# Minibinder recognition of a putative pterin-4-alpha-carbinolamine dehydratase

The target is a putative pterin-4-alpha-carbinolamine dehydratase from the Terrabacteria group.

Target sequence: MENLLQENCIPCHGGVSPISEEEIKQYKPQIPDWSIINQENSSYLERCYQLSDFATALVLAQKIGEVAEKQGHHPTLIVEWGKLTVQWWTHAINGLHRNDFIMARKTDQILQEL

Starting binder: SAAARRRRIYRLIYKLLLIAARRARSPENRAKIERAAARFAEAERNDEPVPEDEIELEGPEERSIGFQPDPDGGERGYRAVINLGRRPDDQ

The two are predicted to dock like this:
């Protein structure tokens, strides 16, 4: 099972391992427009969507929020006129988990369906 | 019209605040978020603006939501930062 879109998030607690370099090589090509941002005290996936206006950015943000509730994994959303920034990371491990890649792929699907 | 656009924006903000309320760390924070959601729902029904300073949702950087007017003076909307994620110490 290598298709992120078909996968579901699993509960994540502080004892699980962060995503491995091998997993990143497998999954990153499925979300080519997302950046892996590494900072001193955190790592996250980020994508900025360029959109037509503020209402469109809010529609996308609201749809992402609904999927996040269903999957039990939640993002940071920055909504601006004509732009939505989405960040995925796993608080329990202060870093990246397979769930973050699953949600990034599902986020892209929501945009395609607008 | 500007009023129609404002009502649509308020409805979308309301929906996002309901999601955020379910993620609140305490009953007190949940009540604050629910009151803000109710204010936007009322403003949408009554076709009235919500002043920027009337709605303040405070919290740590990762759990806050705030509104900023368009810095170019536009009538097009706001900037909102909405952190729906959980902190590690919430688990």
């Amino acid at each position: 099972m290598e298709n992120l879109l078909q996968e579901n998030c699993i509960p994540c607690h502080g004892g699980v391992s962060p995503i491995s370099e091998e997993e990143i090589k497998q999954y990153k090509p499925q979300i080519p427009d997302w950046s892996i941002i590494n900072q001193e005290n955190s790592s996250y996936l980020e994508r900025c969507y360029q959109l037509s206006d503020f209402a469109t950015a809010l529609v996308l943000a609201q749809k992402i929020g609904e999927v996040a509730e269903k999957q039990g994994h939640h993002p940071t959303l920055i909504v601006e006129w004509g732009k939505l920034t989405v960040q995925w990371w796993t608080h329990a491990i202060n870093g990246l988990h397979r769930n973050d890649f699953i949600m990034a792929r599902k986020t892209d699907q929501i945009l395609q369906e607008l | 019209s500007a009023a129609a656009r404002r009502r649509r924006i308020y409805r979308l903000i309301y929906k996002l605040l309901l999601i955020a309320a379910r993620r609140a760390r305490s009953p007190e924070n949940r009540a604050k978020i629910e009151r803000a959601a109710a204010r936007f729902a009322e403003a949408e029904r009554n076709d009235e603006p919500v002043p920027e300073d009337e709605i303040e949702l405070e919290g740590p950087e990762e759990r806050s939501i705030g509104f900023q007017p368009d810095p170019d003076g536009g009538e097009r909307g706001y900037r909102a930062v909405i952190n729906l994620g959980r902190r590690p110490d919430d688990q």

Structures and outcomes alike are computed rather than measured, with binding judged by how a model scores the interface.

## E62D and Y78F

The starting binder is the first template, the design a mutant must beat. Both replacements fall in its loops: E62 has no steady partner, and Y78 rests against target F54.

The mutant scores about level with the template, which is retained. F78 still meets target F54, suggesting that the tyrosine hydroxyl is dispensable.

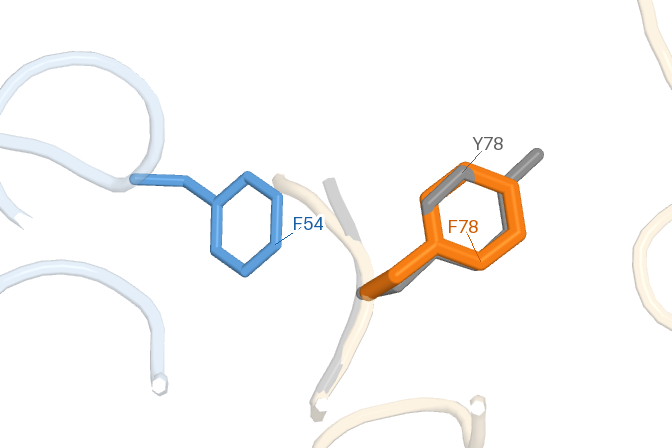
Y78F beside target F54, with the old side chain gray, the new one orange and target residues blue. These views use one predicted model apiece and draw its polar contacts as dashes; a bond that most other predictions lack is treated as absent in the text.

## R8M and L12F

In the binder's first helix, R8 grazes target A55 and V59, while L12 lies against target L58 and V59.

Predicted affinity falls, and the template stands. The mutant cannot be placed reliably on the target, so no contacts explain the loss.

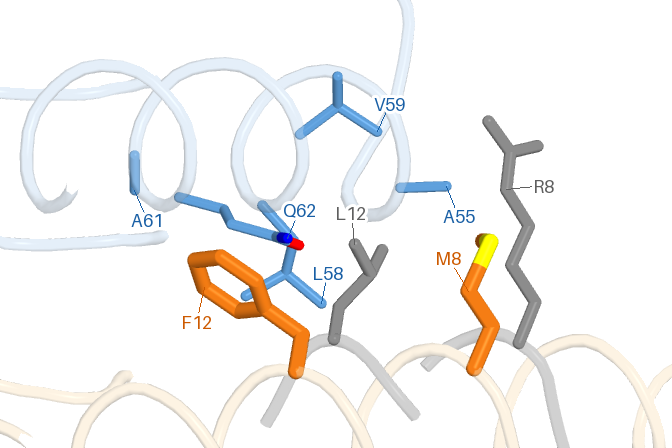
L12F and R8M with target A55, L58, V59, A61 and Q62.

## E54P and P69L

Binder E54 and P69 are loop residues with no lasting hold on the target.

The calculation favors this mutant, and it becomes the template. Neither new side chain finds a steady partner, but binder E75 now leans on target W81. Prolines restrict the backbone, so adding one and removing another may reposition the loops.

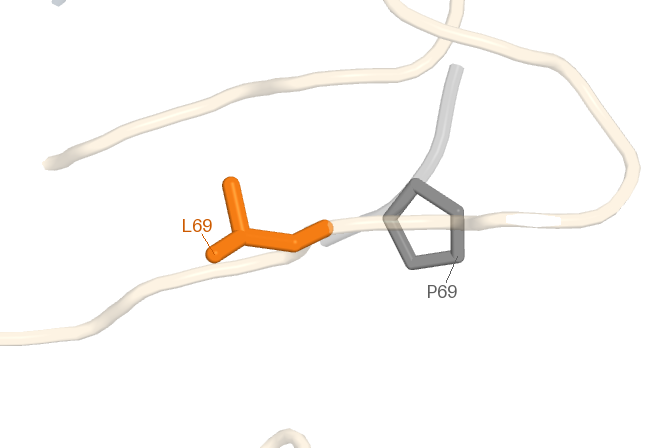
P69L, with no target residue close enough to draw.

## Q68E and P88D

Q68, in the binder's first strand, makes no steady contact; loop residue P88 only brushes target A92.

This mutant is predicted to bind more tightly, and both replacements are carried forward. Neither acidic side chain engages the target consistently, leaving the gain unexplained by contacts.

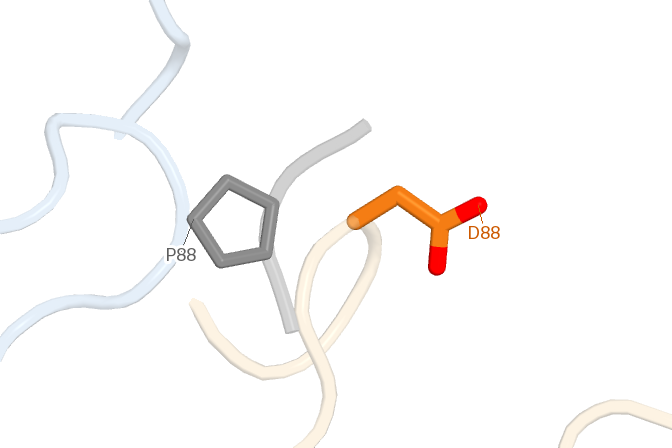
P88D, with the old binder laid onto the new pose and no target residue in range.

## R76Y and I82N

Binder loop residue R76 lies against target W81. I82, in the second strand, shares a backbone hydrogen bond with target L77.

The mutant scores far below the template and is discarded. Its bound position is uncertain. Asparagine suits a strand less well than isoleucine and may loosen the pairing, although R76Y could also contribute.

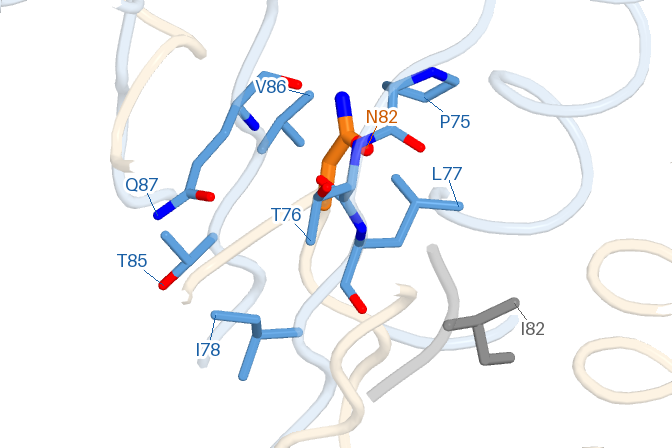
I82N laid onto the earlier design's pose, with target P75, T76, L77, I78, T85, V86 and Q87.

## A80T and Q91L

Both original residues form main-chain hydrogen bonds: A80, in the binder's second strand, with target V79, and the C-terminal Q91 with target C12.

Predicted affinity drops sharply, so neither replacement is kept. T80 preserves its bond and adds packing against target V79, while L91 gives up its bond and settles against target H13. A loosened tail or crowding at the strand could be responsible.

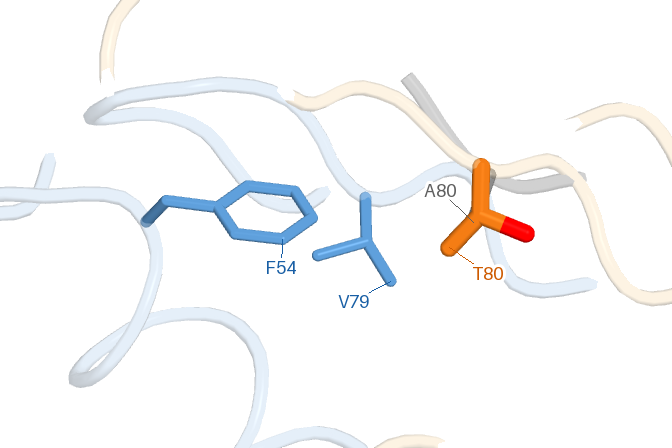
A80T with target F54 and V79.

## N83Q and L84V

At the end of the binder's second strand, N83 lightly touches target P75, T76 and H91. The adjoining loop residue L84 nestles among target H74, P75 and L77 and bonds to the P75 backbone.

The pair is strongly disfavored by the calculation and is dropped. No dependable bound arrangement emerges. Valine may be too short to fill the leucine's place, but its effect cannot be separated from that of N83Q.

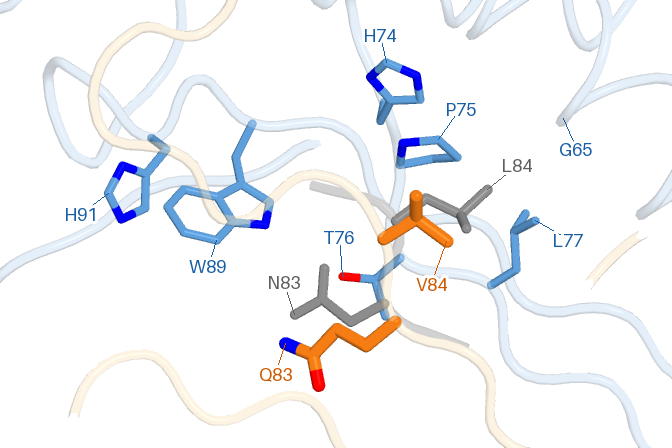
L84V and N83Q with target G65, H74, P75, T76, L77, W89 and H91.

## L69T and Q91L

Binder loop residue L69 skims target F54, and Q91 ties the tail to the backbone of target C12.

The mutant is inferior by the score, leaving the template unchanged. T69 has no steady contact, and L91 merely grazes target C12 and H13. The terminal hydrogen bond is lost again, a plausible common cause in both Q91L mutants.

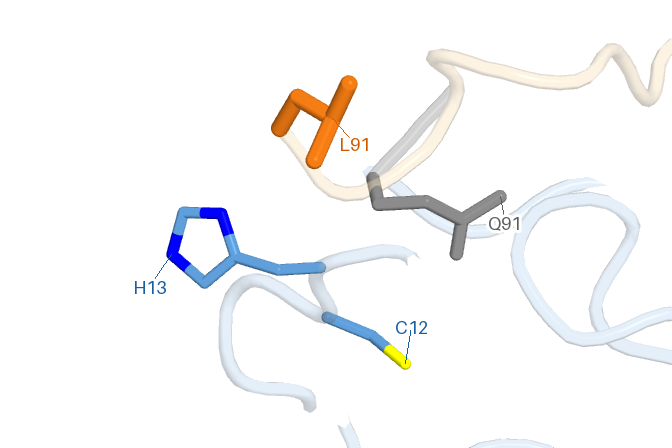
Q91L with target C12 and H13, the old binder laid onto the new pose.

## E62L and Q91T

Binder E62 sits in a loop without a regular partner, whereas Q91 has its backbone bond to target C12.

This mutant is predicted to bind much more weakly and is set aside. Neither new residue holds the target, and binder E75 leaves target W81. Although the terminal bond uses main-chain atoms, glutamine may help position them.

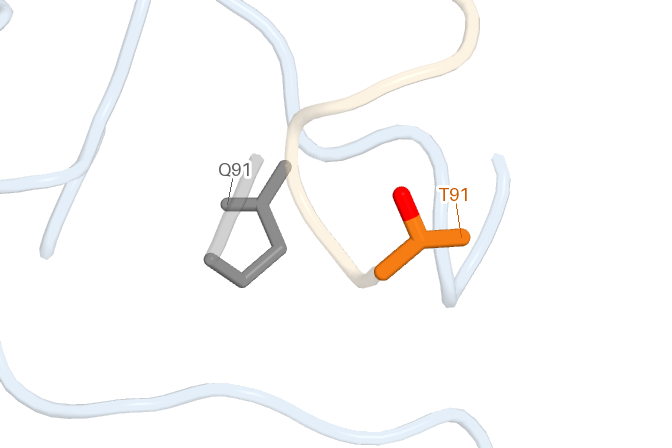
Q91T, with the old binder laid onto the new pose and no target residue near enough to show.

## I19E and L84P

I19, in the binder's first helix, covers target G65 and E69. Binder L84 contacts target H74, P75 and L77, with a backbone bond to P75.

Predicted affinity falls steeply, and the template remains. The model finds no convincing placement. Either replacement could be at fault: glutamate would bring like charge toward target E69, and proline lacks the amide hydrogen needed to donate a backbone bond.

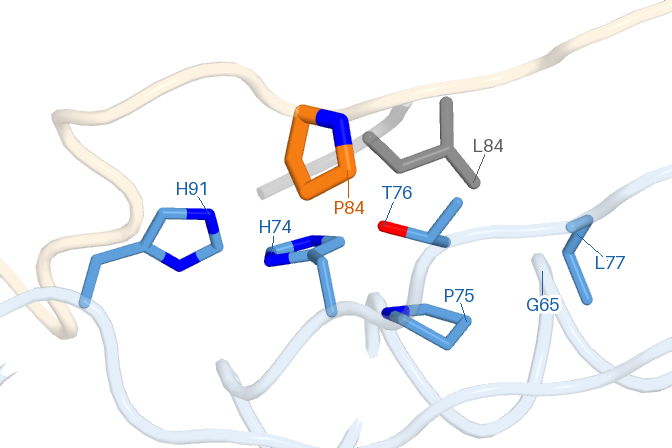
L84P with target G65, H74, P75, T76, L77 and H91.

## P49L and Y78H

Of these two binder loop residues, P49 has no steady contact and Y78 lies against target F54.

The mutant scores above the template and takes its place. H78 keeps the contact with target F54, L49 finds no partner, and binder N83 now packs against target T76. A smaller ring may let the neighboring strand settle, though P49L could act indirectly.

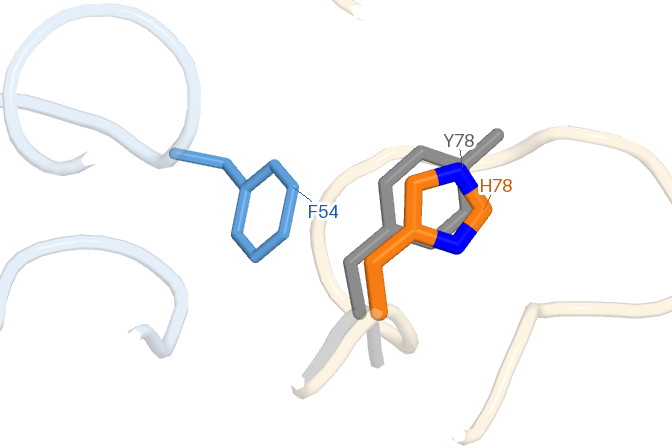
Y78H beside target F54.

## L12W and R87K

Binder L12 meets target L58 and V59 from the first helix. In the tail, R87 only brushes target H91 and A92.

Predicted affinity rises, and both replacements join the template. W12 retains the leucine's partners and reaches target Q62, while K87 lies against target H91. Binder D89 gains contact with target H73, and binder D90 meets target P11 and bonds to the G72 backbone. The broad indole and a better-seated tail may both help. Since tryptophan fits, bulk alone is unlikely to explain the earlier loss with R8M and L12F.

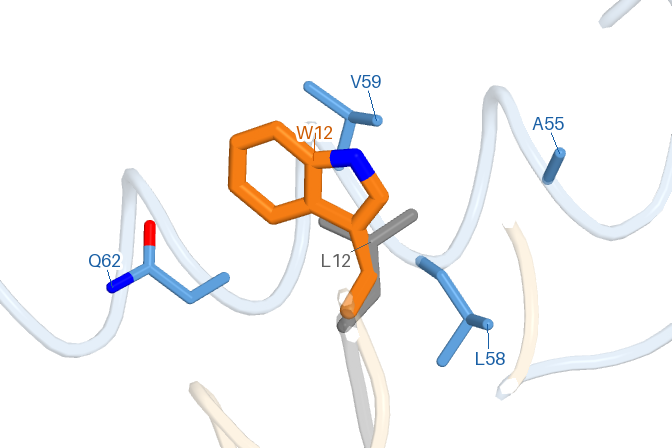
L12W with target A55, L58, V59 and Q62.

## W12L and E75K

Binder W12 spans target L58, V59 and Q62. Loop residue E75 rests on target W81, near the like charge of target D53.

The mutant is far inferior by the score and is not adopted. L12 no longer reaches target Q62; K75 keeps touching target W81, but binder R76 loses it. Lost packing may outweigh any relief of charge repulsion.

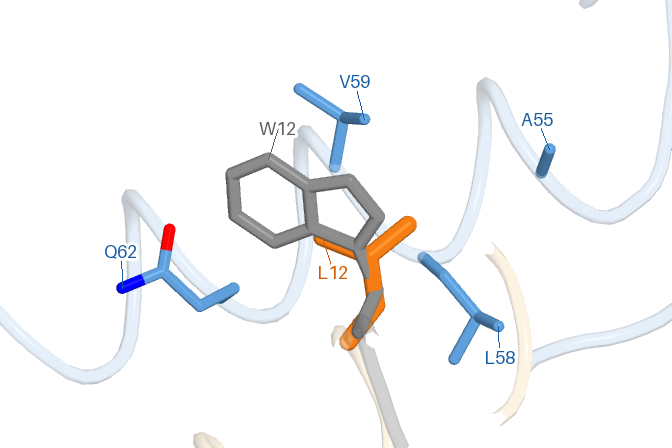
W12L with target A55, L58, V59 and Q62.

## R79A and K87D

R79, in the binder's second strand, forms a salt bridge with target E80, and binder K87 lies against target H91.

The calculation heavily disfavors the mutant, so the template holds. A79 only grazes the target. D87 hydrogen-bonds to target H73 and H74, while binder D89 loses H73 and binder N83 loses a bond to target T76. New contacts, including a salt bridge from binder R23 to target E69, apparently cannot repay these losses.

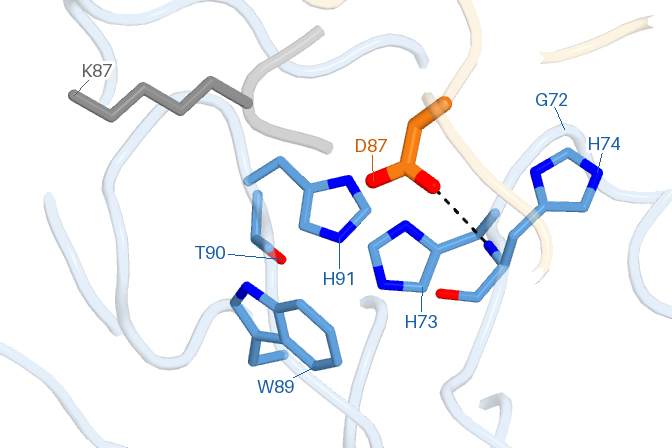
K87D with target G72, H73, H74, W89, T90 and H91, the old binder laid onto the new pose.

## R23T and H78E

R23 reaches from the binder's first helix to target H74, while loop residue H78 meets target F54.

Much weaker binding is predicted, and the pair is rejected. T23 loses its contact. E78 stays against target F54 and adds a backbone bond to target W81, but binder I9 and I19 lose target A55 and E66, respectively. The helix appears less well seated.

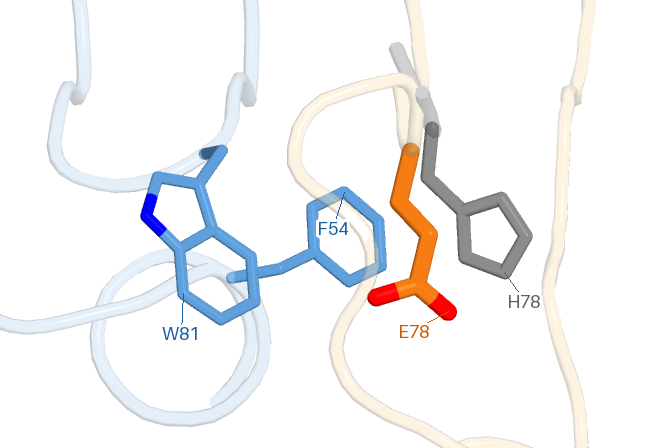
H78E with target F54 and W81.

## E75F and K87Y

In the binder's loops, E75 touches target W81 close to D53, and K87 touches target H91.

This mutant also scores far below the template, which is kept. F75 scarcely reaches target W81, Y87 has no steady partner, and binder D89 loses target H73 and its bond to the H74 backbone. Large rings may fit these loops less well than flexible, charged side chains.

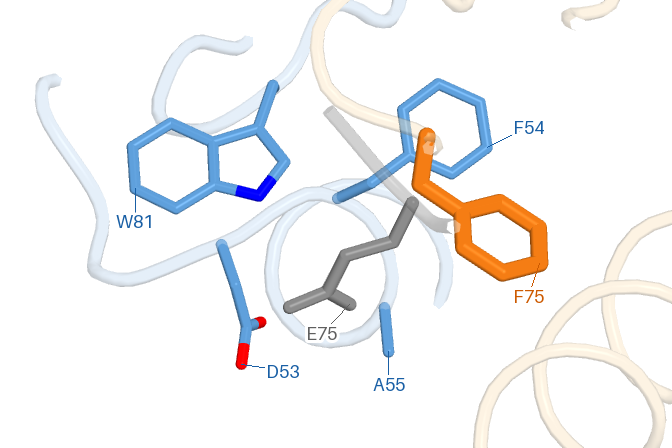
E75F with target D53, F54, A55 and W81.

## E75N and R76M

Binder loop neighbors E75 and R76 both rest on target W81, with E75 also near target D53.

Predicted affinity falls greatly, and neither replacement is retained. N75 has no lasting contact, and M76 only skims target W81. The charged pair may hold this loop against the indole, though their separate roles are unresolved.

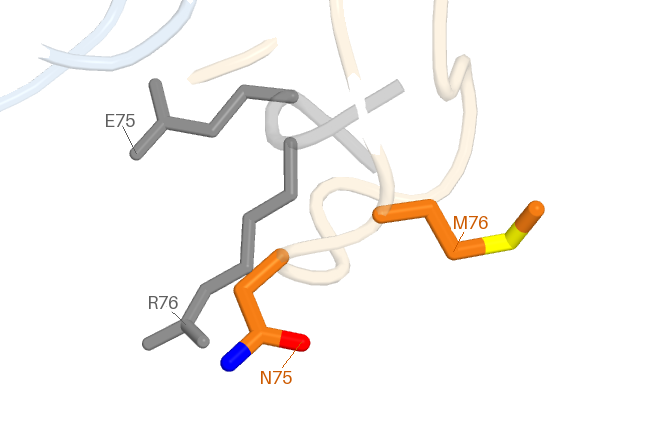
E75N and R76M, with the old binder laid onto the new pose and no target residue within drawing range.

## The final design and what the target favors

The best design carries P49L, E54P, Q68E, P69L, Y78H, P88D, L12W and R87K, and scores far above the start, with a confidently predicted interface.

Final binder: SAAARRRRIYRWIYKLLLIAARRARSPENRAKIERAAARFAEAERNDELVPEDPIELEGPEERSIGFELDPDGGERGHRAVINLGRKDDDQ

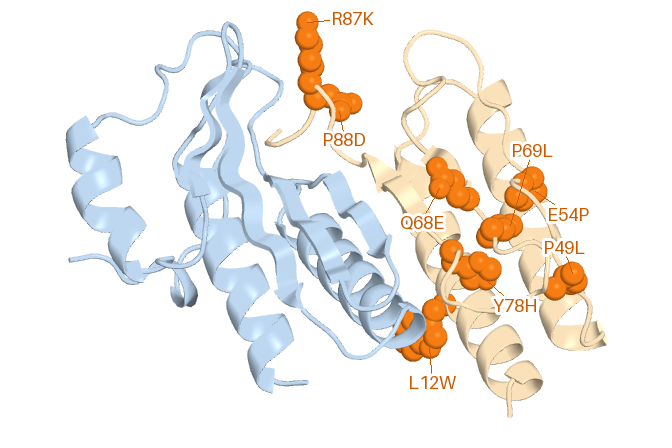
The final complex, with the target pale blue, the binder pale orange and side chains that differ from the start as orange spheres.

The predictions favor a binder that engages this target with a helix, a strand and the loops flanking that strand. Because replacements come in pairs, preferences at single positions are inferences.

On the binder's helix, nonpolar I9, W12, I13, L16 and I19 cover the target helix from F54 to E69, with tryptophan reaching further than leucine. Long basic side chains finish this face: binder R22 pairs with target E69, and binder R23 rests on target H74.

The binder's strand pairs through A80 and I82 with the backbone of target V79 and L77. Favored designs keep arginine at binder position 79 for target E80, asparagine at 83 for target T76, and leucine at 84 for target H74 and P75.

In the loops, the calculation prefers charged E75 and R76 against target W81, a compact ring at 78 against target F54, and lysine at 87 against target H91. Binder D89 and D90 anchor the tail through hydrogen bonds to target C12, G72, H73, H74 and N99, and glutamine is the preferred last residue.

The predictions argue against shortening binder R23 or R79, putting acid at 19, 78 or 87, placing large rings at 75, 76 or 87, and disturbing residues 80 to 84. An added hydrogen bond is no assurance of higher predicted affinity when established contacts are lost.